The target is a VapC toxin family PIN domain ribonuclease from Alphaproteobacteria.

Target sequence: MVVVDTSVLIDYFRAVDTKETALLDTFIDADVEVLIGDLVLMELLQGVRTEQQAQSVLQELSVYRTITIAGPDCAIQAAQHYRQLRGIGITPRKSIDTLIATRCILDEIPLLFSDRDFEPFVNHLGLVSAAIS

Starting nanobody, numbered sequentially along the chain: QVQLVESGGGLVQAGGTLKLSCAASGSIGRIAIMAWYRQAPGKQRELVASIRSKRRIKYADSVKGRFTISKDNAENTLYLRMNSLKPEDTAVYYCKARILWDDDFYDYWGQGTQVTVSS

Predicted structure:
């Protein structure tokens, strides 16, 4: 199974050809379970301009299971991950990214991402990139 | 501003072949994705096949190996060739186009064409 990050899904909806959107198609074709984080869904819906676009996104995503990213366990661990990265001179830019990465670490699920802000979590905290062979 | 017109539906015996067409016209911006959906009585509309580029074609599992999606870029026409039709393929088939306008995308739908497969 794989969690897909917001920027990959945005590119996918716009038919942008990237390594990550091609991998997403590969996972779908191979019947790999695609998981949509609730915070990822929130970011996607914030980014559309009309209710029609929001309904299109929801309808397209309705075939995938939605998972809860946040929660007390994830919040506590995300704060610890933030402090660990700061302790080595890396300041995560967005709390939502830290929560997404931490959920994937805790649940041992690979993340498909294109945003380089996730790389410190791969390099230092055990996040598994779905794009790594 | 964008109009999609489906054609080619009808009644066919099981094992038969049909070819659906969807002509796109109007103020066509950049077409990002074209797709066929279907809706059987009492069921939700489901994706049948989609095409976003020559190399990114997707099919529903239930139609793989039997259906072929293609697009004529010169005519802005989407096709669905349906071989080895089964009674379970009976549905209204809809054409969808996702069109990009600046930073936005909009989905346009055709009116649908009925496909009925008799046993």
């Amino acid at each position: 199974m794989v969690v897909v990050d917001t920027s990959v899904l945005i590119d996918y909806f716009r038919a942008v050809d990237t390594k990550e959107t091609a991998l997403l198609d590969t996972f779908i074709d191979a019947d790999v379970e695609v998981l949509i984080g609730d915070l990822v869904l929130m970011e996607l819906l914030q980014g559309v301009r009309t209710e029609q676009q929001a309904q299109s996104v929801l309808q397209e995503l309705s075939v995938y299971r939605t998972i809860t990213i946040a929660g007390p366990d994830c919040a506590i661990q995300a704060a610890q991950h933030y402090r660990q990265l700061r302790g080595i001179g890396i300041t995560p830019r967005k709390s939502i990214d830290t929560l997404i990465a931490t959920r994937c670490i805790l649940d041992e699920i690979p993340l498909l991402f294109s945003d380089r802000d996730f790389e410190p979590f791969v390099n230092h905290l055990g996040l598994v990139s779905a794009a790594i062979s | 501003q964008v109009q999609l017109v489906e054609s080619g539906g009808g009644l066919v015996q099981a094992g038969g072949t049909l070819k659906l067409s969807c002509a796109a016209s109007g103020s066509i911006g950049r077409i990002a994705i074209m797709a066929w959906y279907r809706q059987a009585p009492g069921k939700q509309r489901e994706l049948v096949a989609s095409i976003r580029s020559k190399r990114r074609i997707k099919y529903a599992d239930s139609v793989k190996g039997r259906f072929t999606i293609s697009k004529d870029n010169a005519e802005n026409t989407l096709y669905l060739r349906m071989n080895s039709l089964k009674p379970e393929d009976t549905a209204v088939y809809y054409c969808k186009a996702r069109i990009l306008w600046d930073d936005d995308f909009y989905d346009y739908w055709g009116q649908g064409t009925q496909v009925t497969v008799s046993s």

The structures and binding effects described here may be plausible, but all are computed and none is measured.

The first mutant is R56Q/R98W. In the starting design, Arg56 of CDR2 forms a salt bridge with the target's Asp17, hydrogen-bonds to its Thr21 and rests against its Ala22, while Arg98 of CDR3 pairs with target Glu60. Predicted binding is much weaker, and the starting design remains the incumbent. The mutant cannot be placed reliably on the target, perhaps because it gives up salt bridges in both loops.

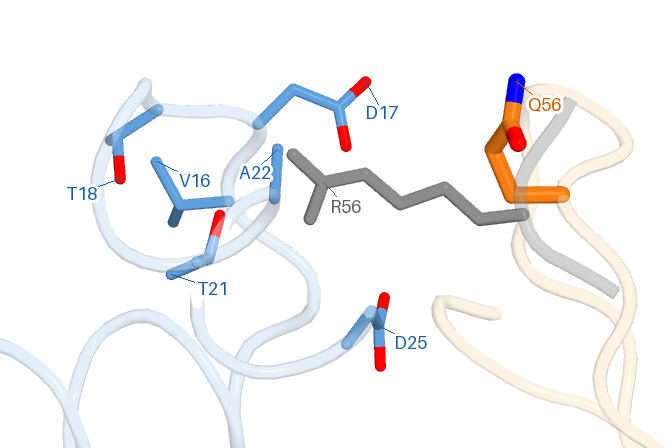
R56Q near target Asp17, Thr21 and Ala22, with the old side chain gray, the new one orange and target residues blue. The close-ups each come from a single predicted structure, whose polar contacts are dashed; the description keeps to bonds found in a majority of the models.

R56N/D104L replaces the same Arg56 along with CDR3's Asp104, which forms a salt bridge with Arg49 in a target loop. The pair is predicted to impair binding. No dependable binding mode emerges, but neutral side chains cannot preserve either charge pair, which may account for the loss.

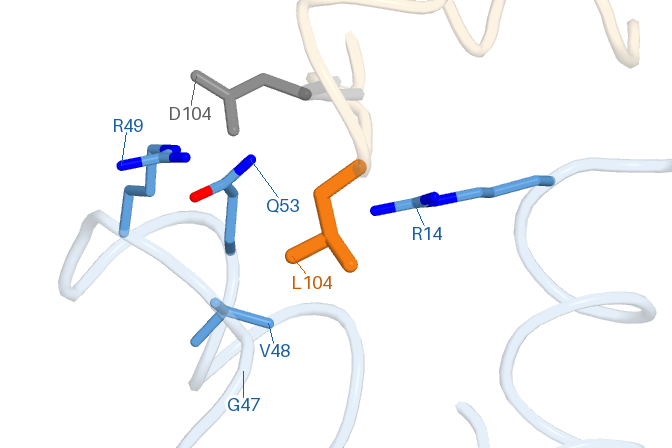
D104L overlaid on the incumbent's pose, beside target Arg14, Arg49 and Gln53.

In CDR1, R30L/I33L changes residues at the fringe of the interface: Arg30 grazes target Arg14 and Ala15, and Ile33 just reaches target Tyr12, Phe13 and Ala15. This mutant is far inferior by the score. Its placement is uncertain, and such faint original contacts do not explain so large an effect.

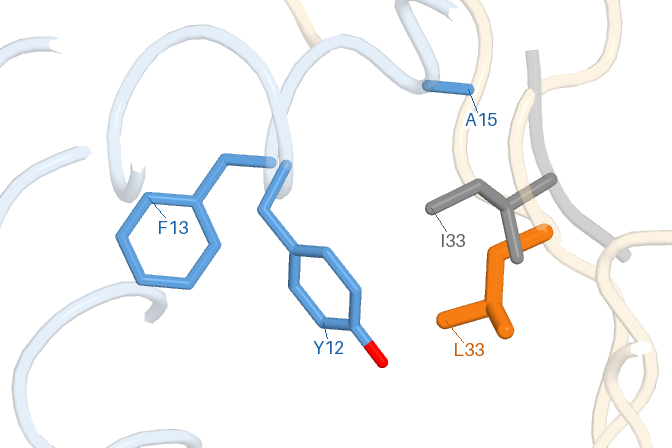
I33L with target Tyr12, Phe13 and Ala15.

I33L/R56N/D104Y alters the peripheral Ile33 together with Arg56 and Asp104, the partners of target Asp17 and Arg49. The predicted effect is negative. Leu33 makes no consistent contact, and Asn56 hydrogen-bonds to target Asp25. Tyr104 lies along target Gly47, Val48 and Arg49, with a backbone hydrogen bond to target Arg14. CDR3 picks up other contacts too, but these apparently do not repay the lost salt bridges.

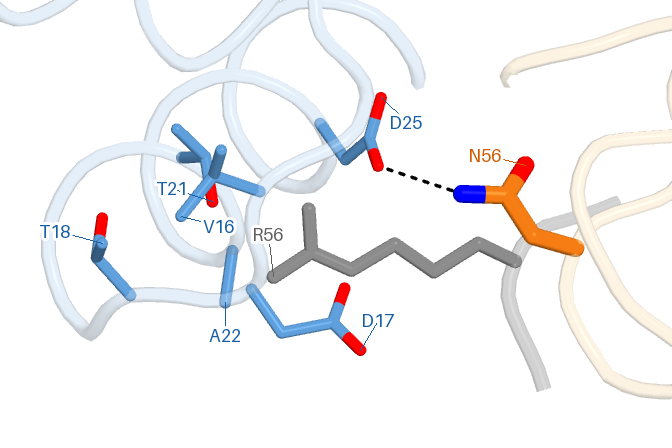
R56N among target Asp17, Thr21, Ala22 and Asp25.

R56W/L100I again removes the arginine that pairs with target Asp17, and reshapes CDR3's Leu100, which leans on target Arg14. The substitutions are predicted to improve binding, and this mutant becomes the incumbent. Trp56 lies against the target's helical Asp25 and hydrogen-bonds to it, while Ile100 stays on Arg14. Elsewhere, the binder's Lys96, Asp104 and Phe105 gain contacts with target Glu60, Gln53 and Phe13, respectively. The bridge to Asp17 thus seems dispensable when position 56 packs against the helix, although either substitution could be responsible for the gain.

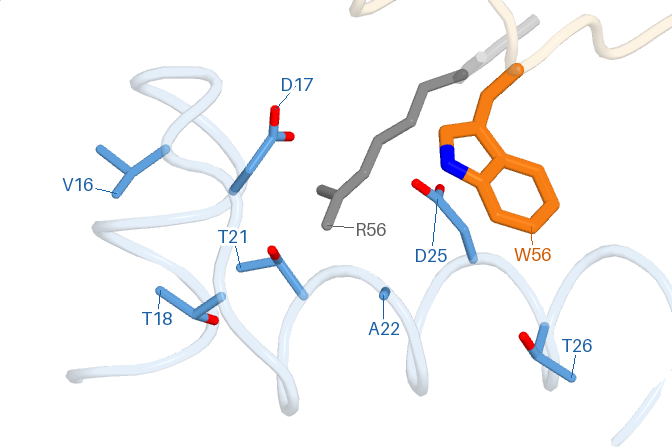
R56W with target Asp17, Thr21, Asp25 and Thr26.

Next, R30V/D104Y replaces Arg30, in glancing contact with target Arg14 and Ala15, and Asp104, which now engages both Arg49 and Gln53 of the target. It is predicted to destabilize the complex greatly. The model offers no trustworthy pose. As in earlier mutants at position 104, losing the negative charge opposite Arg49 is a plausible cost.

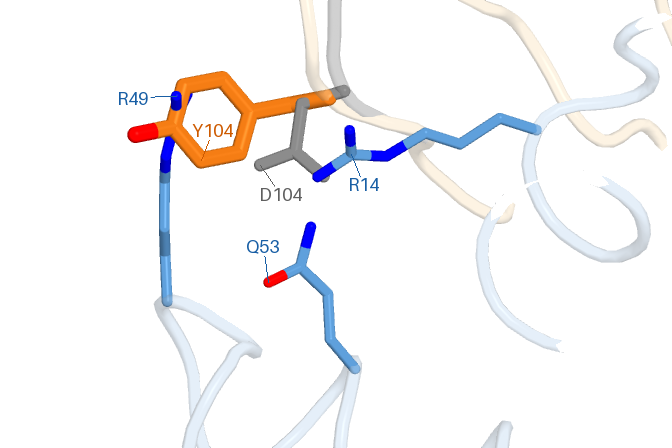
D104Y overlaid on the incumbent's pose, near target Arg14, Arg49 and Gln53.

A32Y/I100L enlarges CDR1's Ala32, which brushes target Ala15, and reverts Ile100, which sits against target Arg14. Predicted binding is far weaker than the incumbent's, with no well-defined pose. A tyrosine may be too bulky for the space beside Ala15, but its effect cannot be separated from that of the reversion.

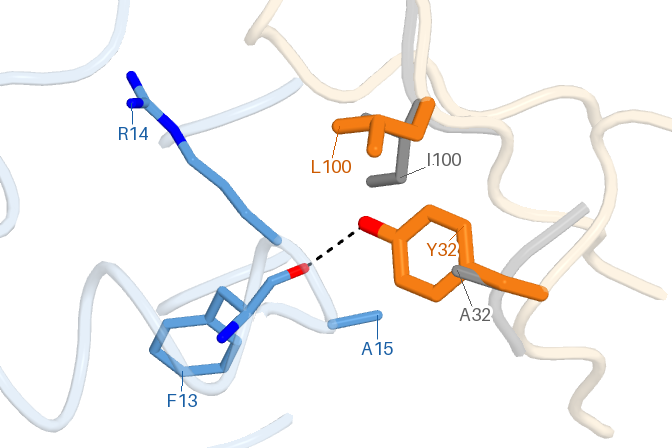
A32Y and I100L beside target Phe13, Arg14 and Ala15.

D103A/F105W lies wholly in CDR3. Asp103 only skims target Arg14, whereas Phe105 rests on target Phe13 and Gln53 and has a backbone hydrogen bond to the latter. The mutant is superior by the score, and both substitutions are carried forward. Trp105 keeps the phenylalanine's contacts and extends to target Arg14, Ser56 and Val57. Ala103 stays marginal, and Asp104 loses its packing against target Arg49 but keeps the salt bridge. The larger indole ring, spanning helical stretches of the target, is the likelier source of the gain, though it is not tested alone.

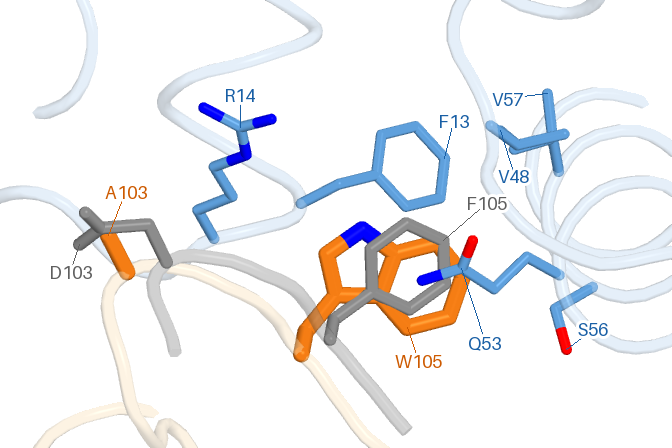
F105W and D103A with target Phe13, Arg14, Gln53, Ser56 and Val57.

R52K/W56V/Y106F involves both CDR2 and CDR3. Arg52 lies against target Tyr12 and hydrogen-bonds to its backbone, Trp56 covers target Asp25, Thr26 and Asp29, and Tyr106 rests on target Arg49. Together the substitutions are predicted to stabilize the complex, giving a new incumbent. Lys52 forms a salt bridge with Asp25, Val56 fits against target Asp25 and Ile28, and Phe106 retains the Arg49 contact. The binder's framework Leu47 now reaches target Val63, and its Lys58 meets target Val63 and Tyr64. Smaller CDR2 side chains may let this face of the nanobody settle onto a nonpolar patch while the lysine satisfies the nearby acid.

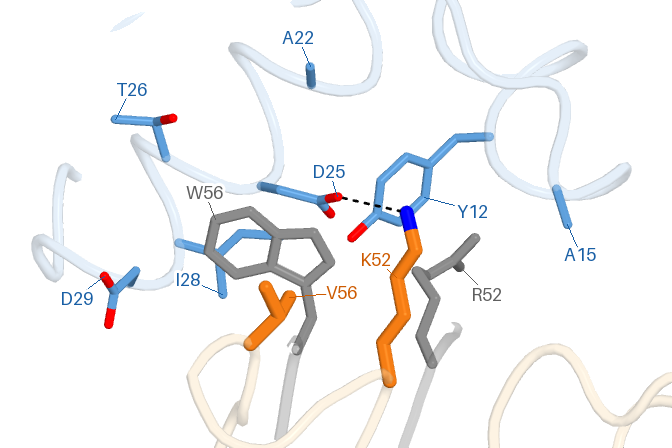
W56V and R52K near target Tyr12, Asp25, Ile28 and Asp29.

K52R/V56W/K58R reverts Lys52 and Val56, both on target Asp25, and replaces Lys58, which lies on target Val63 and Tyr64. The predicted effect is strongly negative. Arg52 returns to target Tyr12, Trp56 hydrogen-bonds to Asp25, and Arg58 forms salt bridges with target Asp25 and Asp29. However, the framework's Tyr37, Leu47 and Lys64 lose their respective contacts with target Gln59, Val63 and Asp31, and binder Asp107 comes close to the like-charged target Glu60. The new salt bridges seem to be worth less than the arrangement they displace.

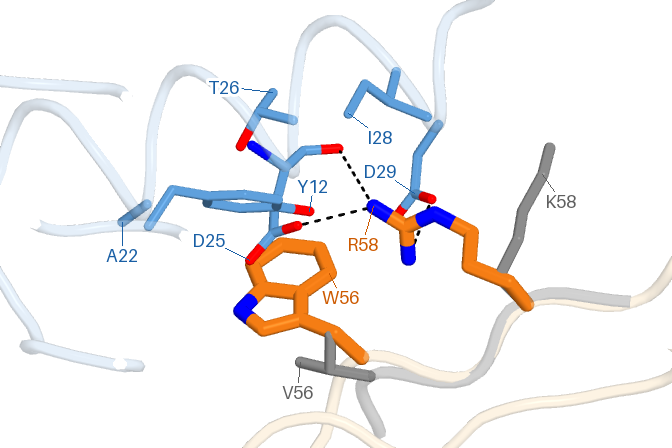
K58R and V56W with target Asp25, Ile28 and Asp29, the incumbent overlaid on the mutant's pose.

In A32S/V56S/I57V, the main contact at stake is that of Val56 with target Asp25 and Ile28. The binder's Ala32 and Ile57 only graze target Ala15 and Ile28, respectively. This combination is predicted to impair binding severely. Ser32 remains marginal, Ser56 hardly reaches the helix, and binder Val57 has no lasting contact. Packing by Leu47, Lys52 and Lys58 diminishes, although Lys54 gains a salt bridge to target Asp17. Serine is probably too small and polar to replace valine against Ile28.

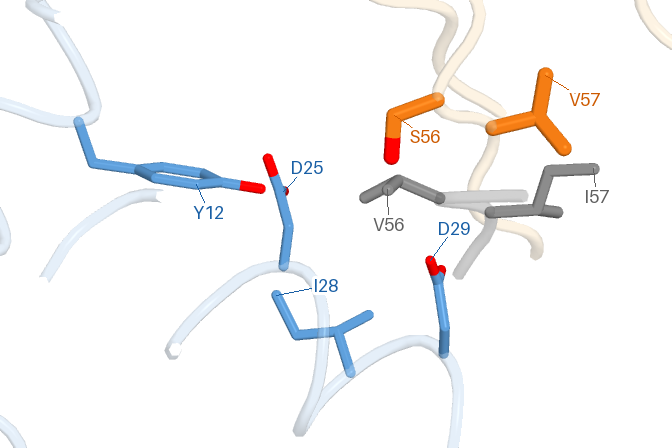
V56S and I57V beside target Tyr12, Asp25, Ile28 and Asp29.

R55Q/R98K changes CDR2's Arg55, which just reaches target Asp29, and Arg98, which by now touches target Phe13, hydrogen-bonds to target Ser56 and pairs with target Glu60. By the score, the mutant is greatly inferior to the incumbent. Its pose is unresolved. Lysine keeps the charge, but may be unable to serve all these partners as arginine's longer side chain and flat guanidinium group do.

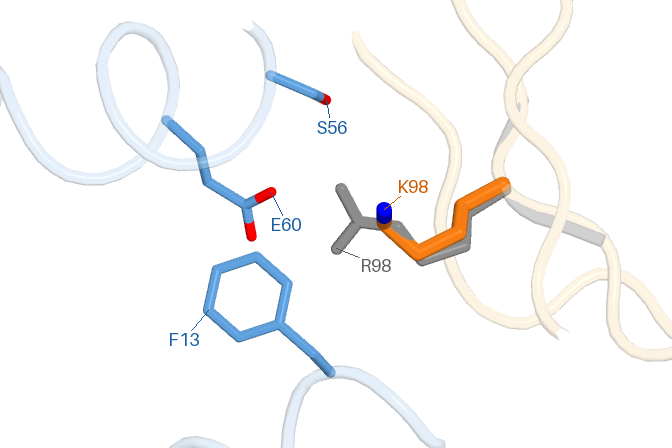
R98K overlaid on the incumbent's pose, with target Phe13, Ser56 and Glu60.

V56R/R98K/W105F exchanges Val56 on the target's Asp25 helix, Arg98 opposite its Glu60, and Trp105 on the surface around its Phe13 and Gln53. Predicted binding is much weaker. No reliable pose shows what goes missing, and since every substitution disturbs a well-engaged residue, any of them could contribute.

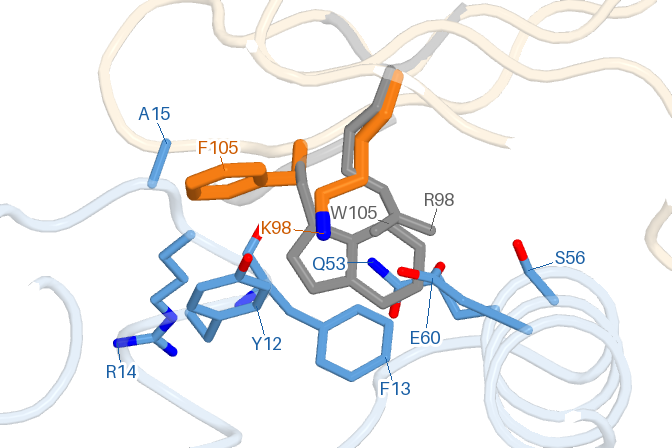
W105F and R98K overlaid on the incumbent's pose, near target Phe13, Gln53, Ser56 and Glu60.

I100L/A103R/D104T reworks CDR3, where Ile100 lies against target Arg14 and Ala15, Ala103 skims Arg14, and Asp104 pairs with target Arg49. These changes are predicted to destabilize the complex substantially. Leu100 still meets Arg14 and Thr104 makes a backbone hydrogen bond to it, while Arg103 scarcely engages the target. The nanobody shifts, so that Lys52 pairs with target Asp17 and both Leu47 and Lys58 leave target Val63. Removing an acid and adding a base probably suits this arginine-bearing part of the target poorly.

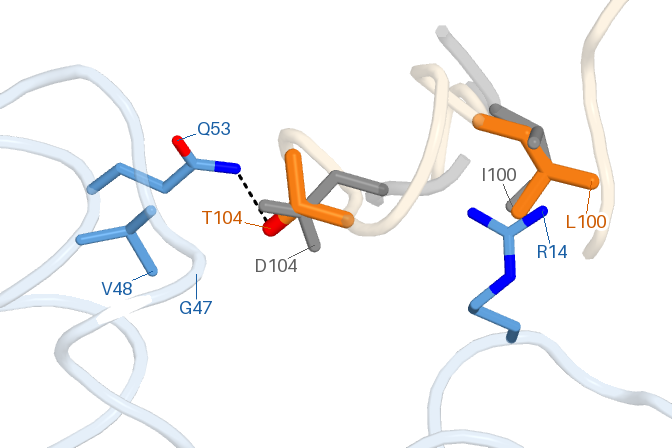
D104T and I100L with target Arg14, Val48 and Gln53, the incumbent overlaid on the mutant's pose.

R55D/V56R/W105F reverses the charge of Arg55 near target Asp29, replaces Val56 on target Asp25 and Ile28, and shrinks the broadly engaged Trp105. The predicted effect is large and negative. Asp55 finds no steady partner. Arg56 forms a salt bridge with Asp25, but Lys52 loses its own, and Leu47 parts from target Val63. Phe105 covers only target Phe13 and Gln53. Competition for the same acid and a smaller aromatic footprint are both likely costs.

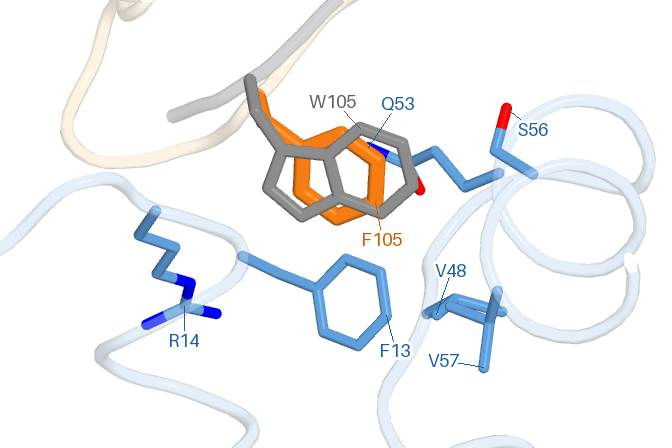
W105F among target Phe13, Arg14, Gln53, Ser56 and Val57.

V56W/K58R keeps Lys52 while replacing Val56, on target Asp25 and Ile28, and Lys58, on target Val63 and Tyr64. The mutant is inferior by the score. Trp56 rests on Asp25, and Arg58 again turns to target Asp25, Ile28 and Asp29, while the framework's Tyr37 and Leu47 lose contact with target Gln59 and Val63. The loss is milder than with K52R/V56W/K58R, which differs only at position 52, suggesting that lysine suits that position better in this setting.

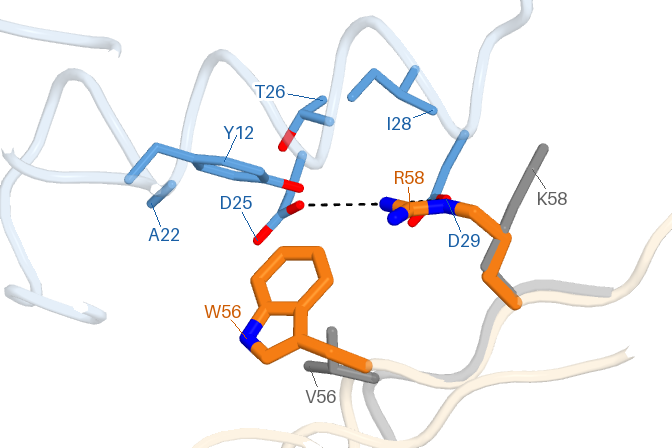
K58R and V56W near target Asp25, Ile28 and Asp29, the incumbent overlaid on the mutant's pose.

The best design overall is therefore the incumbent, which carries R52K/R56V/L100I/D103A/F105W/Y106F relative to the start. Its predicted binding is far stronger than the starting nanobody's, and its interface is modelled with confidence.

Final sequence: QVQLVESGGGLVQAGGTLKLSCAASGSIGRIAIMAWYRQAPGKQRELVASIKSKRVIKYADSVKGRFTISKDNAENTLYLRMNSLKPEDTAVYYCKARIIWDADWFDYWGQGTQVTVSS

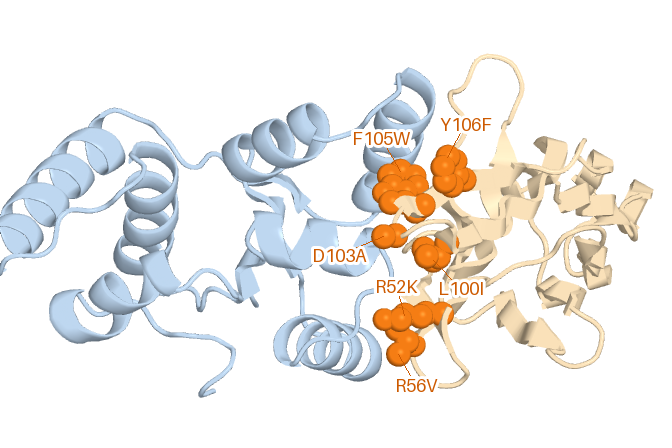
The final complex, with the target pale blue, the binder pale orange and side chains that differ from the start as orange spheres.

Against this target, the predictions favor a CDR3 that combines a large aromatic side chain with matched charges. Trp105 spans target Phe13, Arg14, Gln53, Ser56 and Val57, supported by Ile100 on target Arg14 and Ala15. Lys96 and Arg98 pair with target Glu60 and, like Asp107, hydrogen-bond to target Ser56. An acid at position 104 and an aromatic ring at 106 meet target Arg49.

In CDR2, they favor lysine at 52 to pair with target Asp25, a compact nonpolar residue such as valine at 56 against target Ile28, and lysine at 58 along target Val63 and Tyr64. This arrangement goes with framework contacts from Tyr37, Leu47 and Lys64, and the contact between Leu47 and target Val63 disappears repeatedly in inferior mutants.

The predictions argue against removing the charge at 104, replacing Arg98, shrinking Trp105, or putting serine or arginine at 56 or arginine at 58. No mutant with a CDR1 substitution is favored either, despite that loop's light contact. Because the substitutions come in groups, these preferences are best read as describing a combination, in which a new salt bridge seems of little value if it costs the surrounding packing.